A phenylalanine on a helix of the target, ATP synthase subunit delta from Lachnoclostridium phytofermentans, sits in the middle of this binding site. Other hydrophobic side chains lie beside it, with charged and polar residues around them. The binder is a helical miniprotein of 65 residues.

Target sequence: MAKLVSKTYGEALFDLALENQSLDIIEEEIKAVKMVFNENTELIKFLNHPKITKEEKVAFVENIFKGRVSDDVTGFLVIIIKKGRYDEISGIFDYFLAKVREHKNIGVAYVTSAVEISEQEKEQIKDKLLATTKYVQFEMNYKVDASILGGLIIRIGDRVVDSSLKSKLNTLSKNLFKIQLG

Starting binder: MLPELAEIRREIEEYGSTDPSLIERAFRLFDEGKITPREVQETIVAHVHAVIDEMDRRSGRPPSQ

The predicted pose of the binder on its target:
Amino acid sequence: MAKLVSKTYGEALFDLALENQSLDIIEEEIKAVKMVFNENTELIKFLNHPKITKEEKVAFVENIFKGRVSDDVTGFLVIIIKKGRYDEISGIFDYFLAKVREHKNIGVAYVTSAVEISEQEKEQIKDKLLATTKYVQFEMNYKVDASILGGLIIRIGDRVVDSSLKSKLNTLSKNLFKIQLG
Amino acid sequence: MLPELAEIRREIEEYGSTDPSLIERAFRLFDEGKITPREVQETIVAHVHAVIDEMDRRSGRPPSQ
Repeated sequence: MAKLVSKTYGEALFDLALENQSLDIIEEEIKAVKMVFNENTELIKFLNHPKITKEEKVAFVENIFKGRVSDDVTGFLVIIIKKGRYDEISGIFDYFLAKVREHKNIGVAYVTSAVEISEQEKEQIKDKLLATTKYVQFEMNYKVDASILGGLIIRIGDRVVDSSLKSKLNTLSKNLFKIQLG
Repeated sequence: MLPELAEIRREIEEYGSTDPSLIERAFRLFDEGKITPREVQETIVAHVHAVIDEMDRRSGRPPSQ
């Protein structure tokens, strides 16, 4: 249910933004609105409060955002509120933003390393990804996990490139086991 | 206006505070029935606007239209 709602509403906003030739403006505004919701958890608390009417929730959202984002974004938020989908706002925005990245051919890479890597190494990884993939830009996310022992694990969508020492040792162990059995 | 709410509103509106504990206090007053739905709504709106203005200032955008 929540996954379908995020897709339905997110695609609707994306299609509207394309139709109005306002994708960049709406993308920027949705990023800002998402940040507002993230920084002010009281927004969702207010929207879920049992003593607040739907009309008060609509006025609340309008009072926050009207005049600060486009009428398209304000109206979209009002629709979400009227449909009672306010718990799903974050998922809707994430779906929309992912759709925009897909449209712009922007990849998202998650890099896990055993030790912290330098800014020079980060740039080299990004340059290699740009050279070897279809993507024209990358959002890079880095994490340190010493348990991989060494090397890198890079995830882009469903694809994983695992060059960690842990993985190489596991592969060697499996190959030795197959020789003994076979 | 309840004096505690007036203090909260002054911190937000006059001093530009973005402290989330001010909103926790406003919700507590609302849940206890000491302030109205309109009063808690206005307080939250003011706080969110203070947060937005702070975000705009850090990014170099104009704080208001």

No experiment stands behind these structures or binding outcomes; all are predictions.

At the start, binder helix 2 lays F27 against that phenylalanine, target F46, and F30 against the target loop carrying H49, K51 and I52. Binder helix 3 covers target F46 and F60 with Q41 and I44, then runs past target L43 and I64 toward V36. Each round is compared with the parent sequence, the best design so far.

Our model suggests that the first mutation, R61H in the binder's tail loop, does not affect recognition of the target. The arginine forms a salt bridge with target E28, whereas histidine finds no lasting partner, though binder D31 and M55 pick up contacts elsewhere. An ion pair on a loop may simply be worth little. The parent sequence stays.

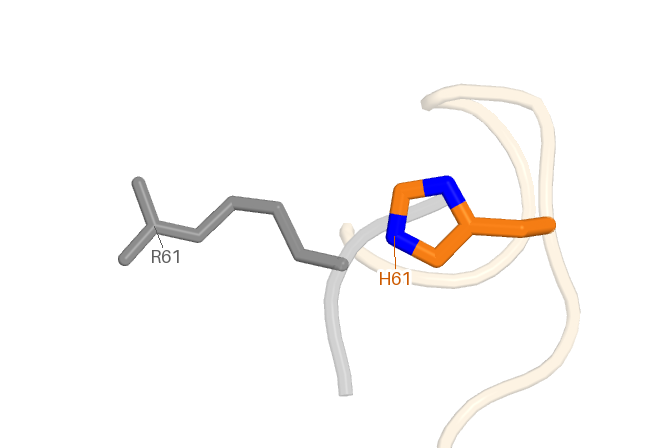
R61H, with the old binder laid onto the new pose, the old side chain gray and the new orange; target residues, blue in close-ups, are too distant to be drawn here. Each close-up shows one of several predicted models, with close polar atoms joined by dashes; the description keeps to bonds found in a majority of the models.

Once V48F is introduced in helix 3, the predicted interaction weakens. Valine nestles among target N40, L43 and I64, while the phenylalanine variant cannot be placed reliably. The ring is probably too bulky for that space, and valine stays.

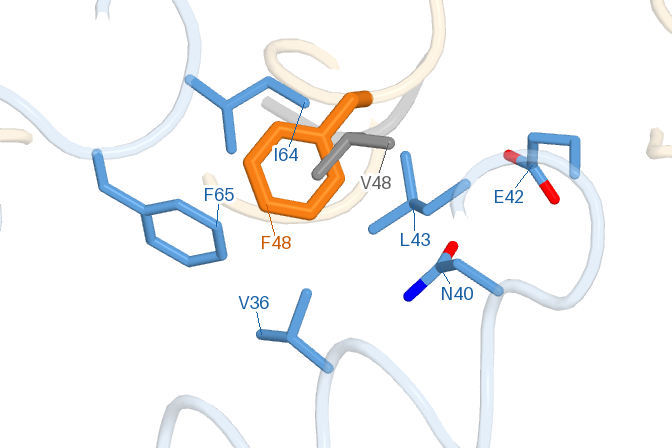
V48F among target V36, N40, E42, L43, I64 and F65.

The Q41R variant, also in helix 3, is predicted to bind more strongly than the parent sequence. Arginine keeps glutamine's contacts with target F46 and F60, reaches A59 and forms a salt bridge with E56. Its long aliphatic stem and charged tip seem well matched to an aromatic patch with an acid at its edge. Elsewhere, binder V45 gains target I64 and binder D53 loses its bridge to target R68. Q41R is carried forward.

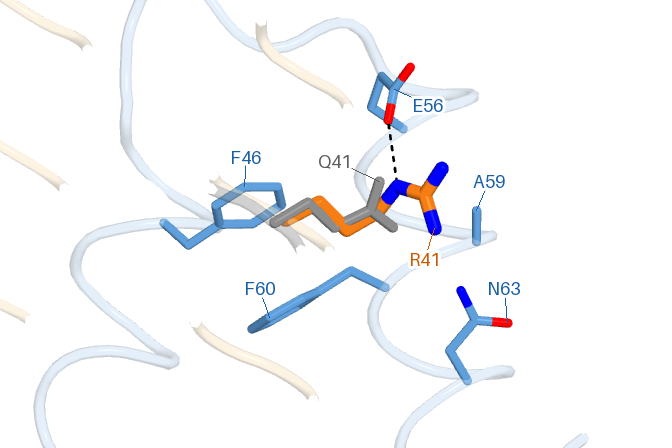
Q41R with target F46, E56, A59, F60 and N63.

Modelling suggests that R41F greatly hinders recognition of the target. No dependable complex emerges, so I can only infer the cause: phenylalanine cannot pair with target E56, and its rigid ring may not follow the surface as arginine or glutamine can. R41 remains.

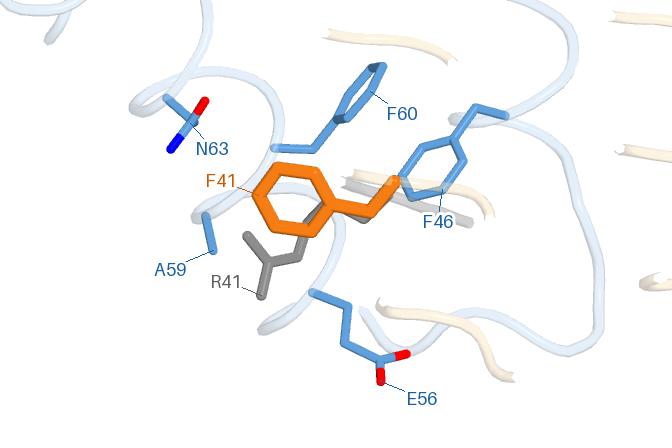
R41F with target F46, E56, A59, F60 and N63.

With P37A at the start of helix 3, the computed interaction persists essentially unaltered. Proline rests against target E56, whereas alanine only grazes E56 and F46. The proline contact apparently contributes little, and the mutation is not adopted in this round.

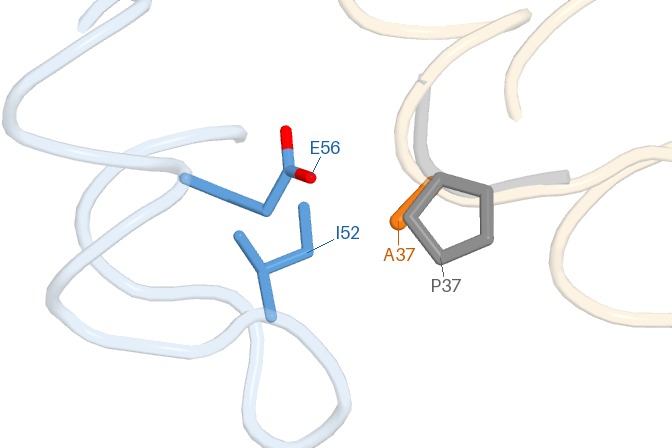
P37A near target I52 and E56.

The V48L variant is expected to bind on par with the parent sequence. Leucine keeps valine's neighbours and adds target E42 and F60, but binder V51 and M55 let go of target N40 and E39, respectively. The site seems to accept a somewhat larger aliphatic residue, with gains and losses cancelling. Valine is retained.

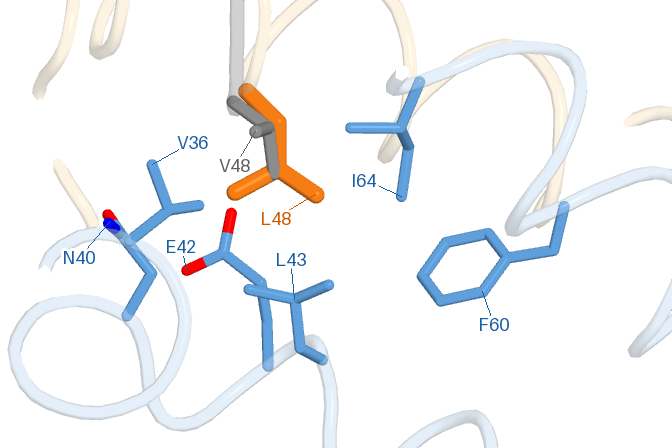
V48L among target V36, N40, E42, L43, F60 and I64.

Our model suggests that I52E, further along helix 3, hinders recognition. Glutamate still touches target V36 and adds a salt bridge to target R68. However, binder H49 loses its hydrogen bonds to the backbone of target N63 and I64, and binder V45 comes off I64. The new ion pair probably fails to repay that disturbance, so I52 stays.

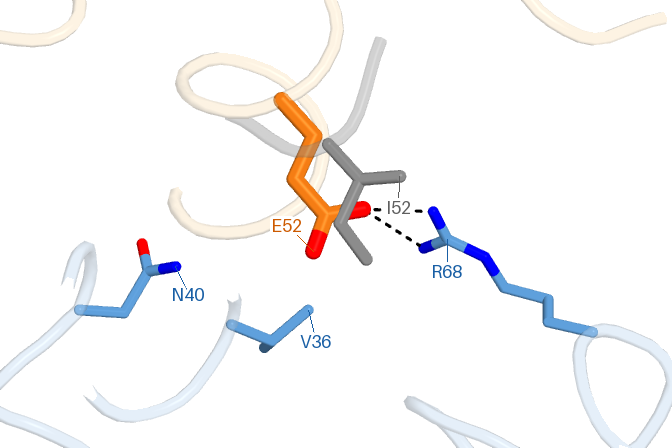
I52E beside target V36, N40 and R68.

When F30V and R41A go in together, the predicted interaction weakens sharply. In the parent sequence, F30 covers target H49, K51 and I52, and R41 spans target F46 to E56; the double mutant has no trustworthy placement. Both side chains shrink, which probably strips contacts from both helices, but their shares of the loss cannot be separated. Neither mutation is kept.

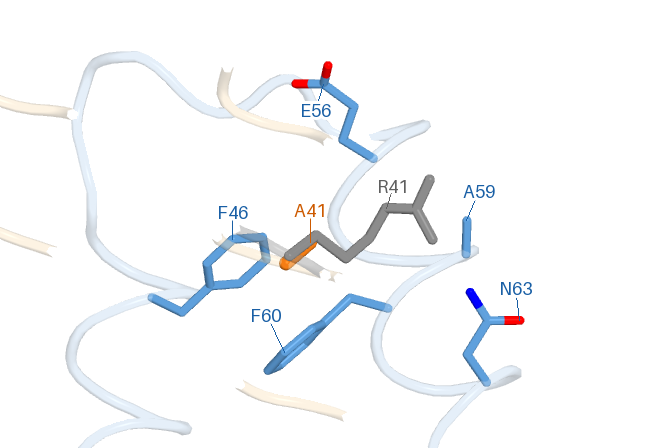
R41A with target F46, E56, A59, F60 and N63.

The variant combining P37A and V40L in helix 3 is expected to bind more strongly than the parent sequence. Alanine again only brushes the target, but leucine settles against target F46, which valine hardly reaches. Since P37A alone makes no difference, the likely source of the gain is better burial of that ring by L40. Both mutations are carried forward.

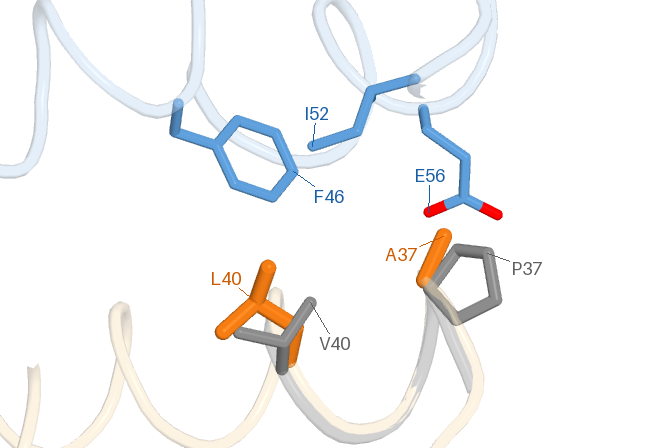
P37A and V40L with target F46, I52 and E56.

The calculation suggests that V48N hinders recognition of the target. Asparagine hydrogen-bonds to target N40 and still touches L43, but gives up I64. Binder V45 also leaves target I64, and binder H49 loses its bonds to the target backbone. A polar amide seems a poor substitute in this partly hydrophobic recess, and valine stays.

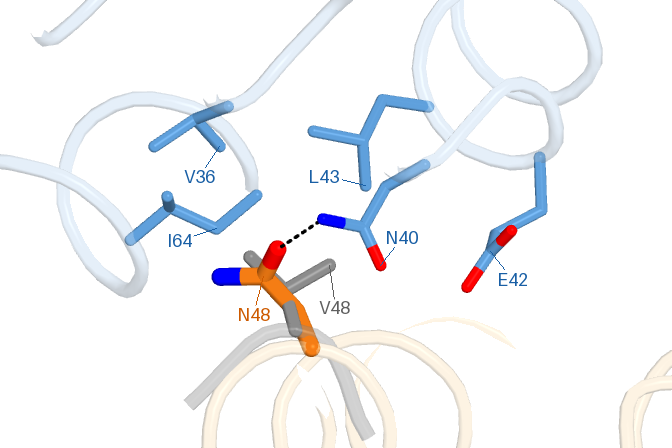
V48N among target V36, N40, E42, L43 and I64.

Once F30A and D31Y are introduced in helix 2, the modelled interaction becomes far weaker. The original pair holds the target loop, F30 by packing and D31 by a hydrogen bond to target H49, and the variant yields no convincing arrangement. Losing the ring, crowding the loop with tyrosine, or both could be responsible. The parent sequence stands.

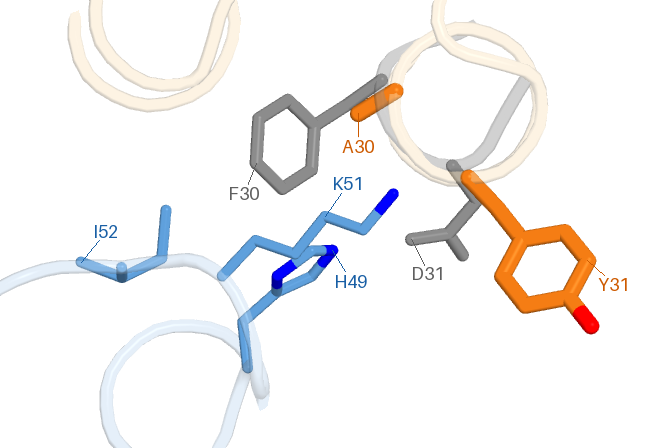
F30A and D31Y beside target H49, K51 and I52.

The I23H variant, in helix 2, is predicted to bind more strongly than the parent sequence. Histidine lies against target E42 just as isoleucine does, and binder I44 actually loses contact with target F46, so the contacts do not explain the gain. A polar ring may be a better neighbour for a carboxylate. I23H is carried forward.

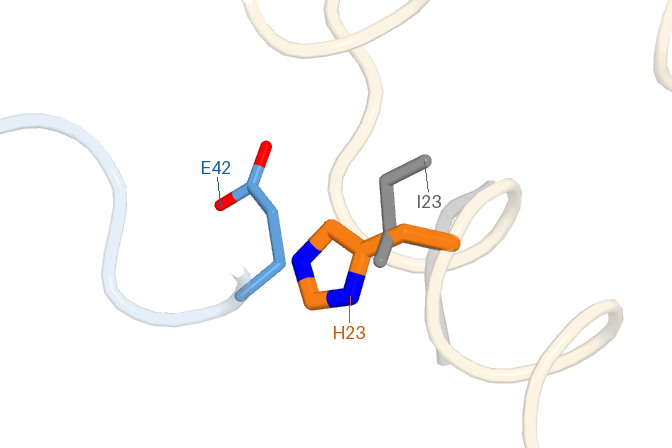
I23H next to target E42.

Our model suggests that F27V severely hinders recognition. The phenylalanine stretches from helix 2 across target K45, F46 and H49, and with valine the binding mode becomes uncertain. A short, branched side chain probably cannot cover the same surface, so F27 stays.

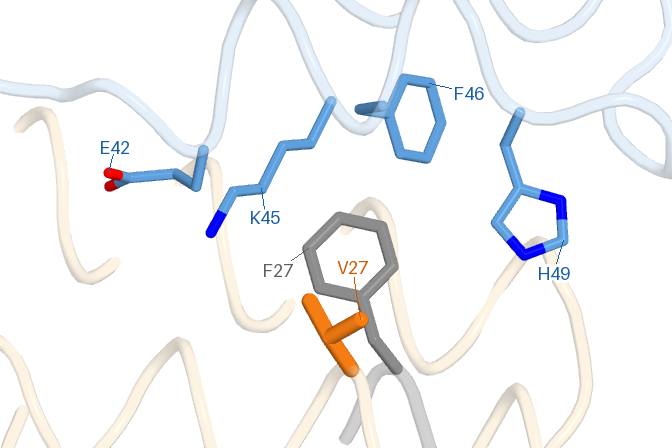
F27V with target E42, K45, F46 and H49.

With F27L and R41L together, the computed interaction weakens greatly. Both original residues touch target F46, and the variant has no reliable position on the target. Leucine is hydrophobic but offers neither an aromatic face nor a charge for target E56; either lack could matter. Both mutations are dropped.

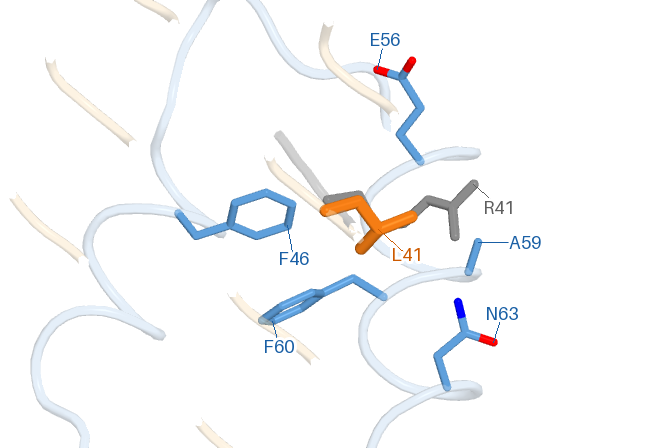
R41L with target F46, E56, A59, F60 and N63.

The L40E variant is expected to bind far more weakly than the parent sequence. Leucine lies on target F46, whereas glutamate gives no credible complex. Burying a carboxylate against that ring is likely to be costly, consistent with a position that tolerates valine and prefers leucine. L40 stays.

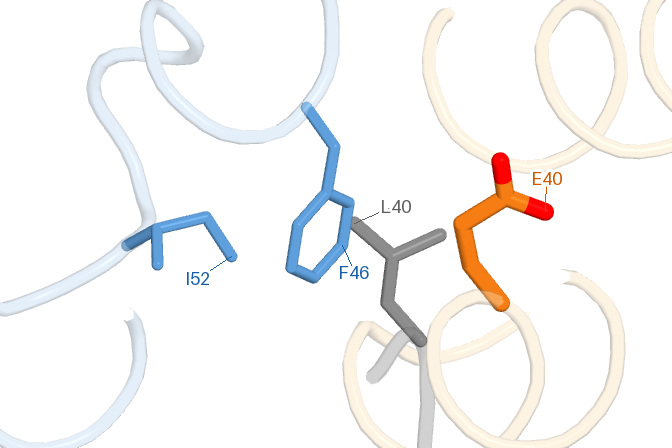
L40E near target F46 and I52.

The best design overall carries I23H, P37A, V40L and Q41R. It ranks far above the start, and its interface is predicted with confidence.

Final binder: MLPELAEIRREIEEYGSTDPSLHERAFRLFDEGKITARELRETIVAHVHAVIDEMDRRSGRPPSQ

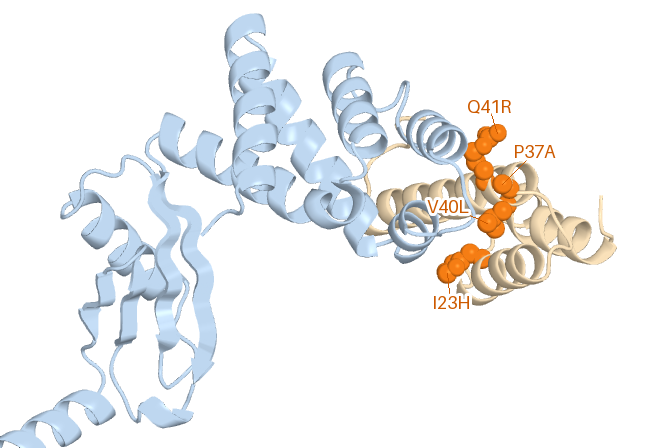
The final complex, with the target pale blue, the binder pale orange and the side chains that differ from the start as orange spheres.

The predictions favor a binder that surrounds target F46 with an aromatic ring at position 27, a leucine at 40 and an arginine at 41 that also reaches target E56. They favor keeping binder F30 and D31 against the target loop, although these are only changed in double mutants. Histidine is preferred to isoleucine at binder position 23, while 37 and 61 tolerate the alternatives tried.

Further along helix 3, the predictions favor valine or leucine at 48 and isoleucine at 52, with binder H49 left to bond to the target backbone. They disfavor a small side chain at 27, phenylalanine at 41 or 48, glutamate at 40 or 52, and asparagine at 48, even where the replacement brings a new salt bridge or hydrogen bond.